# Side-chain substitutions in a minibinder against a PTS subunit IIB

The target was subunit IIB of a PTS glucose/sucrose transporter from Actinomycetes, or possibly one domain of it. The binding site covered several strands and neighbouring loops, which faced helices 2 and 3 of an 81-residue minibinder.

Target sequence: MADDRPEKILAALGGVDNVVEIEGCITRLRCELEDTSLVDEAALKAAGAMGVVKMGSAVQVIVGPEADTIASDIEDLM

Starting binder sequence: SRAKLERVRAKLNRLFREIPDDESLQVFRVDLNAIADEVARAERKFKQGMSERRFNRIMDDVNDVLDQLGAFLDAWRAANA

The predicted pose of the binder on its target:
Amino acid sequence: MADDRPEKILAALGGVDNVVEIEGCITRLRCELEDTSLVDEAALKAAGAMGVVKMGSAVQVIVGPEADTIASDIEDLM
Amino acid sequence: SRAKLERVRAKLNRLFREIPDDESLQVFRVDLNAIADEVARAERKFKQGMSERRFNRIMDDVNDVLDQLGAFLDAWRAANA
Repeated sequence: MADDRPEKILAALGGVDNVVEIEGCITRLRCELEDTSLVDEAALKAAGAMGVVKMGSAVQVIVGPEADTIASDIEDLM
Repeated sequence: SRAKLERVRAKLNRLFREIPDDESLQVFRVDLNAIADEVARAERKFKQGMSERRFNRIMDDVNDVLDQLGAFLDAWRAANA
């Protein structure tokens, strides 16, 4: 495994069953989740995230310029 | 393209000034800095030959993100007032 960020980020978001939609946008992952309380911010930061913003059912994970690639890799795990 | 860039820059400047100096909001400062870097990168690529259509799409995407951040800060202030 050359890059396990997508797997770690998906798990930190509550896993496949919790993630409704994920999309890369500029420097962030825009995540629509079933239950935002399942988000493990410490795990996200350990996976390399710069920060997490929660907006109701929407969660944005700041990851930097590779956001589109990371989002695509996460979608492949789903 | 210039009007879209000016709009993005105005929103960035406003958000930088309006974010409270609170530890719980440090992620927004990190995010705004990353967005500002991406805007600067897009400007360099446009100067180097990126199409106007692609540049404008990036500016539109940034503008939407900045509006979302503004709305979040408004909600945060209401909840923490």

The target's strands supplied the positively charged R28 and the largely nonpolar C25, M50, V53, M55 and I62, while its loops added I26, T27 and P65. All structures and binding effects described here came from a prediction model, so they are plausible estimates rather than measurements.

Each mutant was made from, and compared with, the current lead, meaning the best design up to that point. All substitutions were in the binder.

## 1. D31F

D31F, in helix 2, came out behind the starting design in the prediction. The aspartate had formed a salt bridge with target R28 and rested against target I62. With phenylalanine, the binder could not be placed reliably, perhaps because a bulky, neutral ring cannot replace that charge pair.

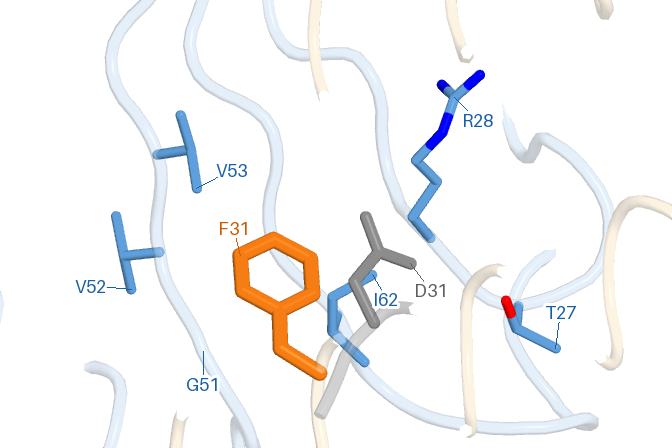
D31F is shown with the old side chain in gray, the new one in orange, and target T27, R28, G51, V52, V53 and I62 in blue. These views use one predicted model apiece and draw its polar contacts as dashes; some don't hold up in repeat predictions, and the text doesn't count them.

## 2. F72R

F72R, in helix 3, was predicted to diminish binding. The phenylalanine had lain against target V53 and M55, whereas the mutant's position on the target was uncertain. A positive charge may have been unwelcome near these nonpolar residues and target R28.

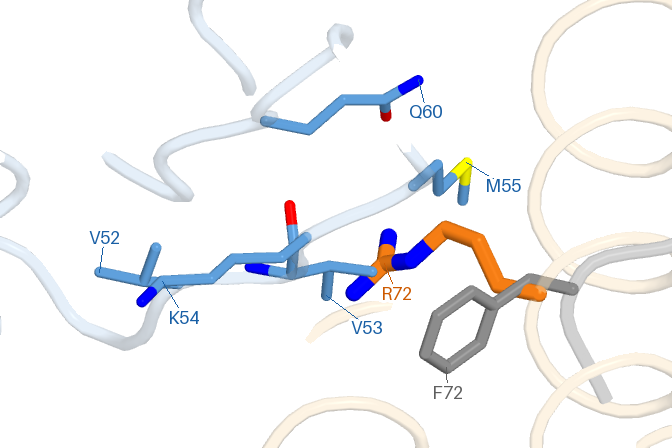
F72R is laid onto the earlier design's pose, beside target V53, K54, M55 and Q60.

## 3. D31E

With D31E, the modelled interface improved, and this mutant became the current lead. Glutamate preserved the salt bridge to target R28 and the contact with I62, while adding packing and a hydrogen bond to target T27. Its extra methylene group probably supplied the necessary reach.

Elsewhere, binder V27 exchanged target G51 for M50, binder F28 met target I62, and binder D61 met target C25. Binder A34 and F72 lost their packing against target T27 and V53, respectively.

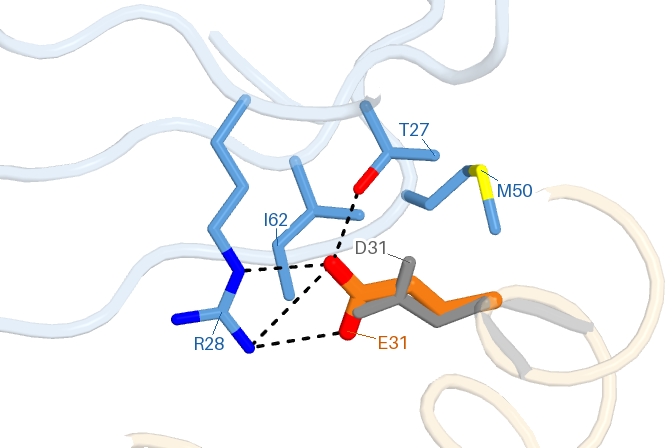
D31E is shown near target T27, R28, M50 and I62, with the old binder laid onto the new pose.

## 4. F72E

The modelled interaction grew stronger with F72E, making D31E+F72E the current lead. After D31E, the phenylalanine had no consistent partner. Glutamate formed a salt bridge with target R28 and leaned against target V53, although binder F28 lost contact with target I62. The contrast with arginine suggested a preference for negative charge here, though arginine had been tried in a different background.

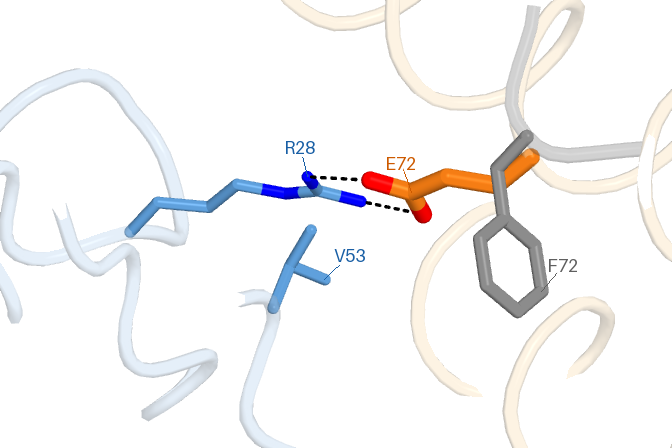
F72E appears beside target R28 and V53.

## 5. E72W

E72W fell far behind the current lead in the prediction. Tryptophan gave up the salt bridge to target R28 and only grazed V53. Its large nonpolar surface apparently found little to cover in return for the lost charge.

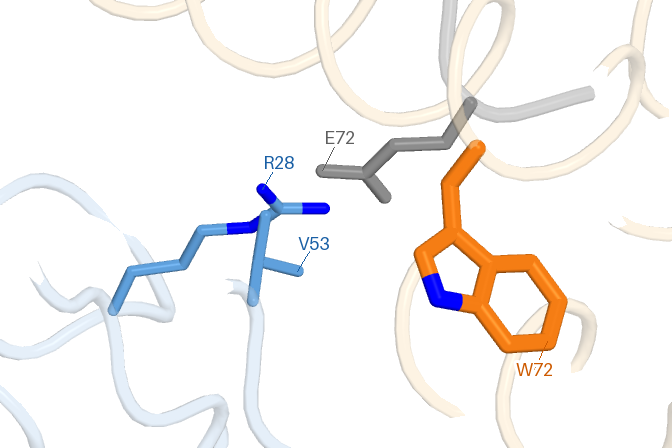
E72W is drawn with target R28 and V53.

## 6. V65I

The modelled interface deteriorated sharply with V65I, in helix 3. Valine had contacted target I26, and isoleucine reached target C25 and R28 as well, but binder E72 lost its packing against target V53. The added bulk may have disturbed the arrangement around the target arginine, showing that a side chain can touch more of the target without helping.

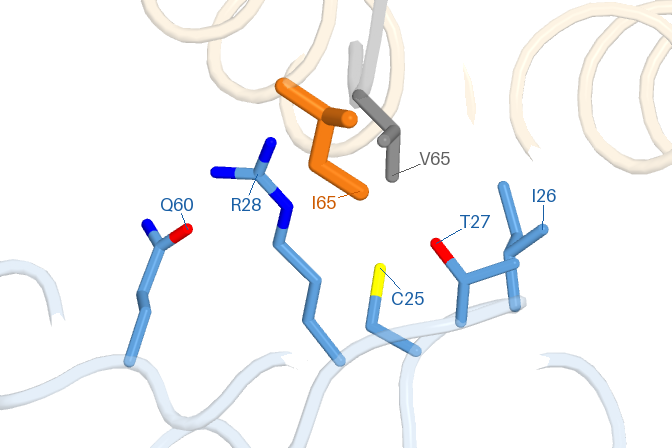
V65I is shown among target C25, I26, T27, R28 and Q60.

## 7. D61F

D61F, in helix 3, was predicted to diminish binding greatly. Aspartate had sat against target C25 and I26, but the mutant yielded no dependable binding arrangement. The ring's bulk, the loss of charge, or both could have been responsible.

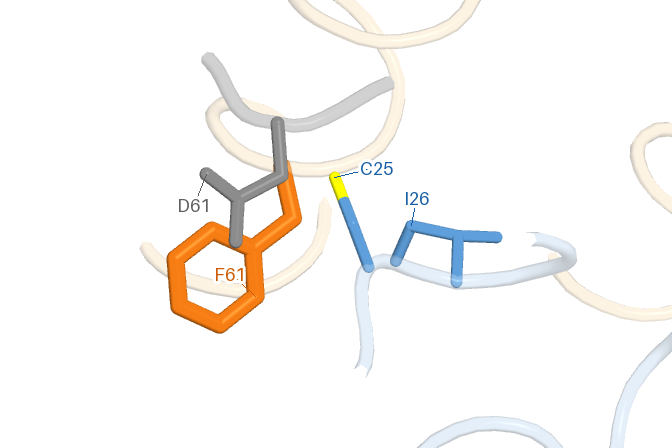
D61F appears next to target C25 and I26.

## 8. D61L

D61L weakened the modelled interaction. Leucine met target C25 and I26 just as aspartate had, so the contacts did not explain the decline. Nonpolar neighbours were no guarantee that a nonpolar side chain would do better.

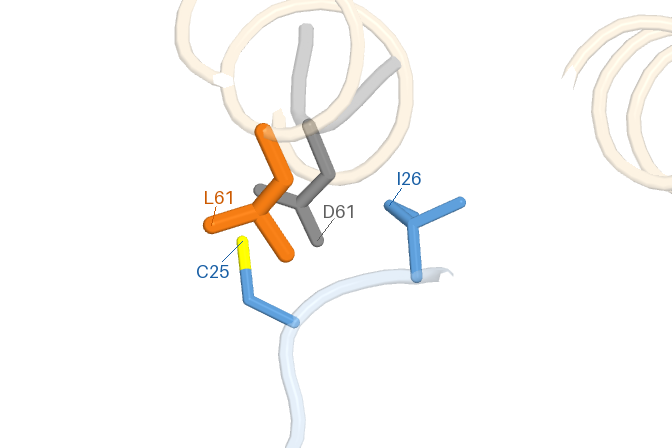
D61L is drawn beside target C25 and I26.

## 9. I58W

The prediction placed I58W, in helix 3, behind the current lead. Both isoleucine and tryptophan made only glancing contact with target I26. The larger residue added no useful packing, and the source of the penalty was unclear.

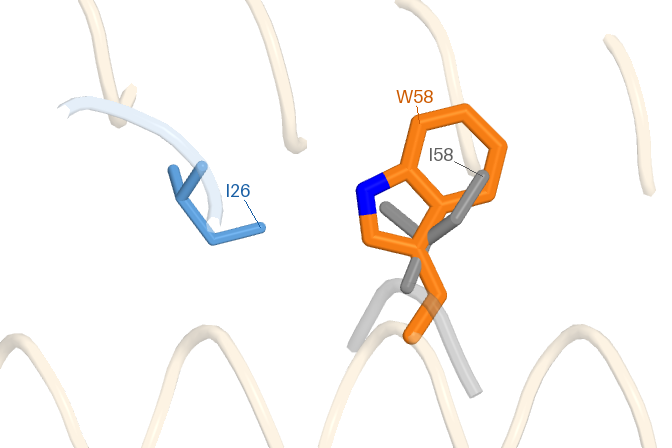
I58W is shown with target I26.

## 10. E31M

With E31M, the modelled interaction became much weaker. The binder adopted a different pose, in which methionine lay against target V53 and I62. The salt bridge to target R28 and hydrogen bond to T27 were gone, suggesting that these polar links had helped to orient the binder.

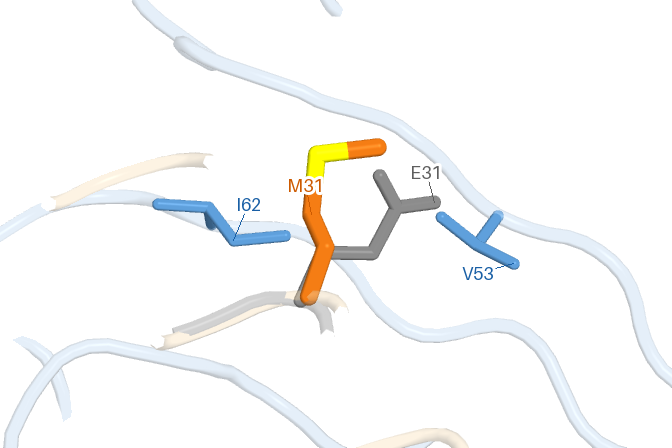
E31M appears near target V53 and I62, with the old binder laid onto the new pose.

## 11. E38L

The modelled interface deteriorated with E38L, in helix 2. Glutamate had spanned the target loop residues I26 and P65, whereas leucine retained only I26. The shorter, branched side chain may have lacked the reach, although the lost charge could also have mattered.

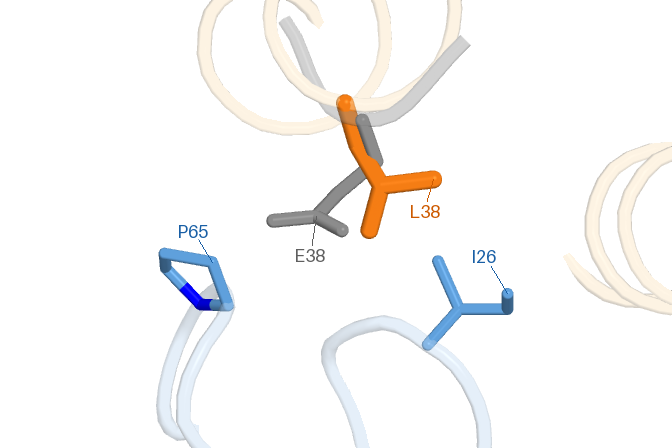
E38L is drawn with target I26 and P65.

## 12. V62F

V62F, in helix 3, came out far behind in the prediction. Target I26 was the partner before and after, so the contacts offered no clear cause. One possibility was that a space suited to valine could not comfortably hold an aromatic ring.

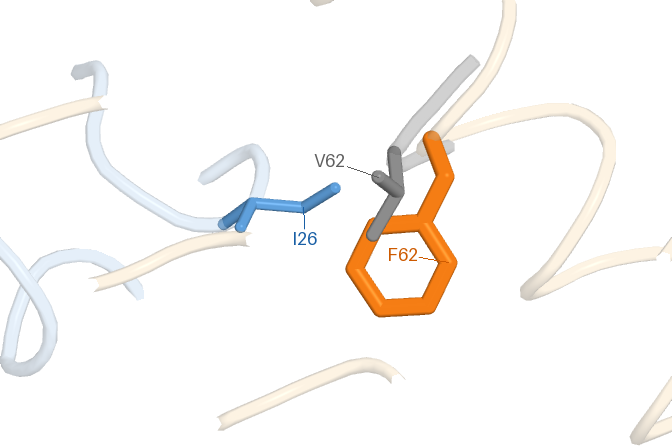
V62F appears beside target I26.

## 13. A34M

A34M, in helix 2, was predicted to boost binding greatly, and D31E+A34M+F72E became the current lead. Alanine had merely brushed target T27 and P65. Methionine settled against target M50, while binder V65 gained contact with target C25. The long, flexible side chain probably buried nonpolar surface that alanine could not reach.

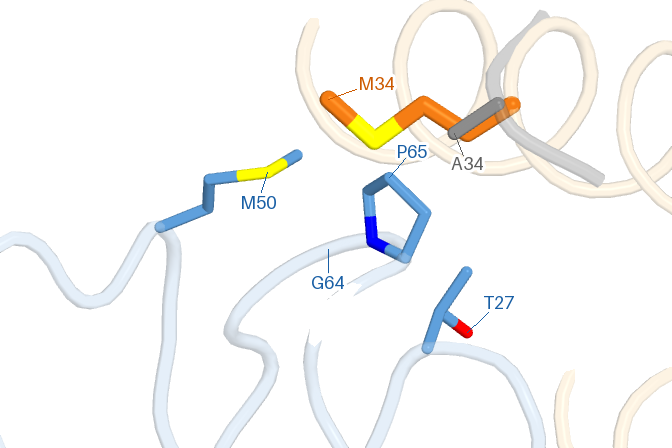
A34M is shown among target T27, M50, G64 and P65.

## 14. V27M

V27M, in helix 2, left the modelled interaction essentially unchanged and was not carried forward. Valine and methionine both contacted target M50, so extra length seemed to add little where the shorter residue already reached its partner.

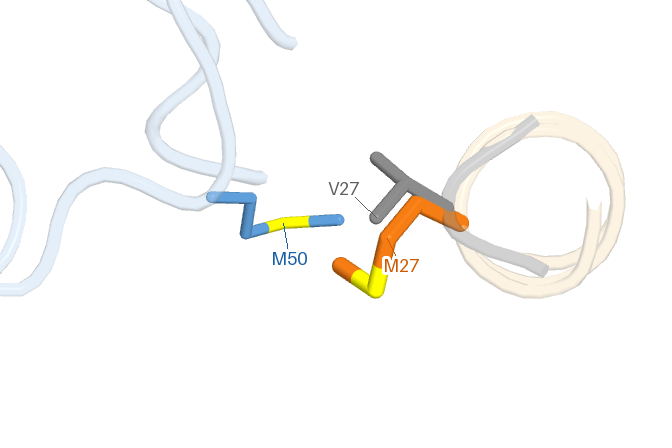
V27M is drawn next to target M50.

## 15. E31Y

E31Y was predicted to diminish binding severely. Glutamate had engaged target T27, R28 and I62, but with tyrosine no trustworthy placement emerged. Although tyrosine can form hydrogen bonds, it is bulky and neutral. Together with the phenylalanine and methionine mutants, this pointed to a need for a carboxylate here.

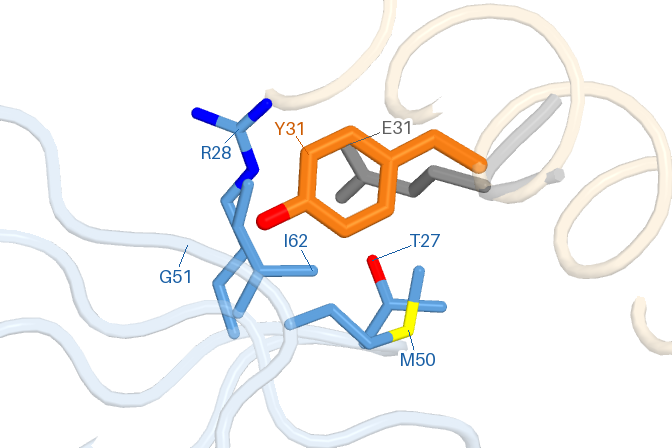
E31Y is laid onto the earlier design's pose, near target T27, R28, M50, G51 and I62.

## 16. D61E

D61E finished about level with the current lead in the prediction, and aspartate was retained. Both acids rested against target C25 and I26. Since leucine and phenylalanine had fared worse, charge or polarity seemed to matter more than exact length, even without a salt bridge to the target.

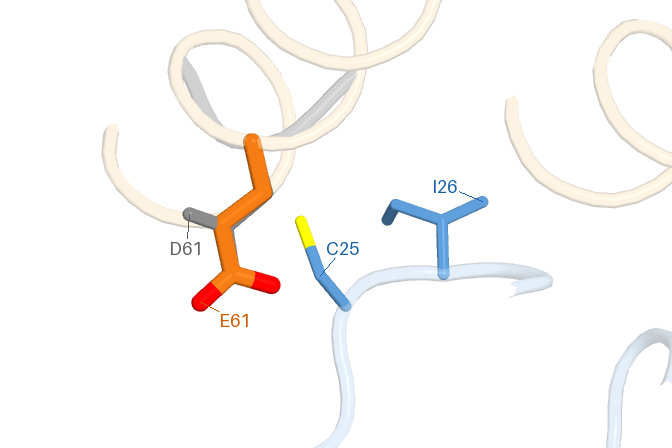
D61E appears with target C25 and I26.

## 17. V30E

Predicted binding hardly changed with V30E, in helix 2, and the substitution was not kept. Valine had nestled against target M50, which glutamate only skimmed. That contact may have been dispensable because binder V27 and M34 also covered the same residue.

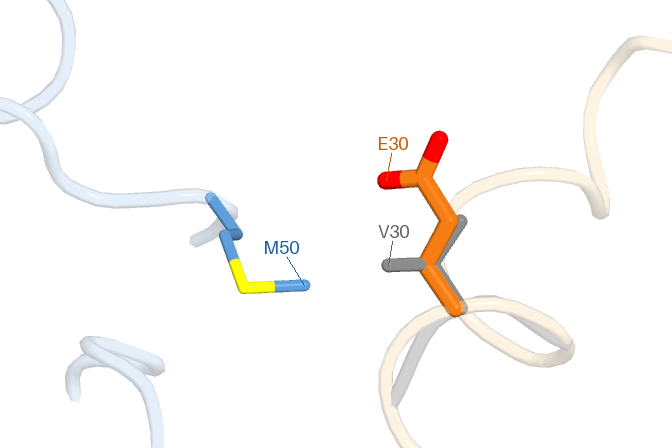
V30E is shown beside target M50.

## The final design and the target's preferences

The best design of the series was D31E+A34M+F72E. It came out far ahead of the starting design in the prediction, and its interface was modelled with confidence.

Final binder sequence: SRAKLERVRAKLNRLFREIPDDESLQVFRVELNMIADEVARAERKFKQGMSERRFNRIMDDVNDVLDQLGAELDAWRAANA

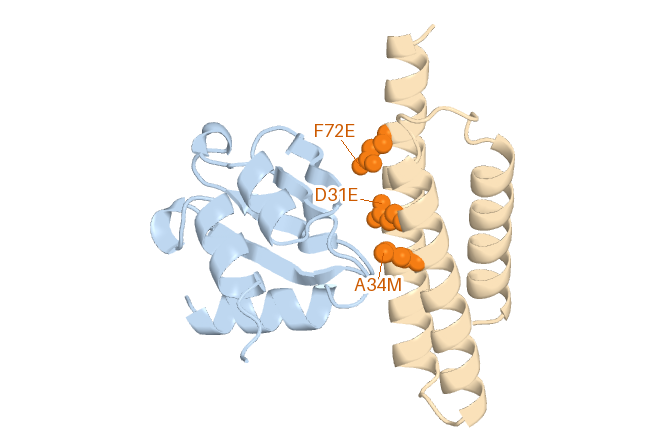
The whole final complex shows the target in pale blue and the binder in pale orange, with the side chains changed by D31E+A34M+F72E as orange spheres.

The predictions favored a binder that met target R28 with negative charge and covered the surrounding nonpolar surface. Glutamates at binder positions 31 and 72 provided the salt bridges, with E31 also hydrogen-bonding to target T27. Methionine was favored at binder position 34, against target M50. Nearby binder positions were more forgiving, with 27 accepting methionine and 30 accepting glutamate in place of valine.

Around target C25 and I26, the predictions favored valines at binder positions 62 and 65, either acid at 61, and glutamate over leucine at 38. They argued against replacing the interface acids with nonpolar or aromatic residues, placing a positive charge at 72, or adding bulk at 58, 62 or 65.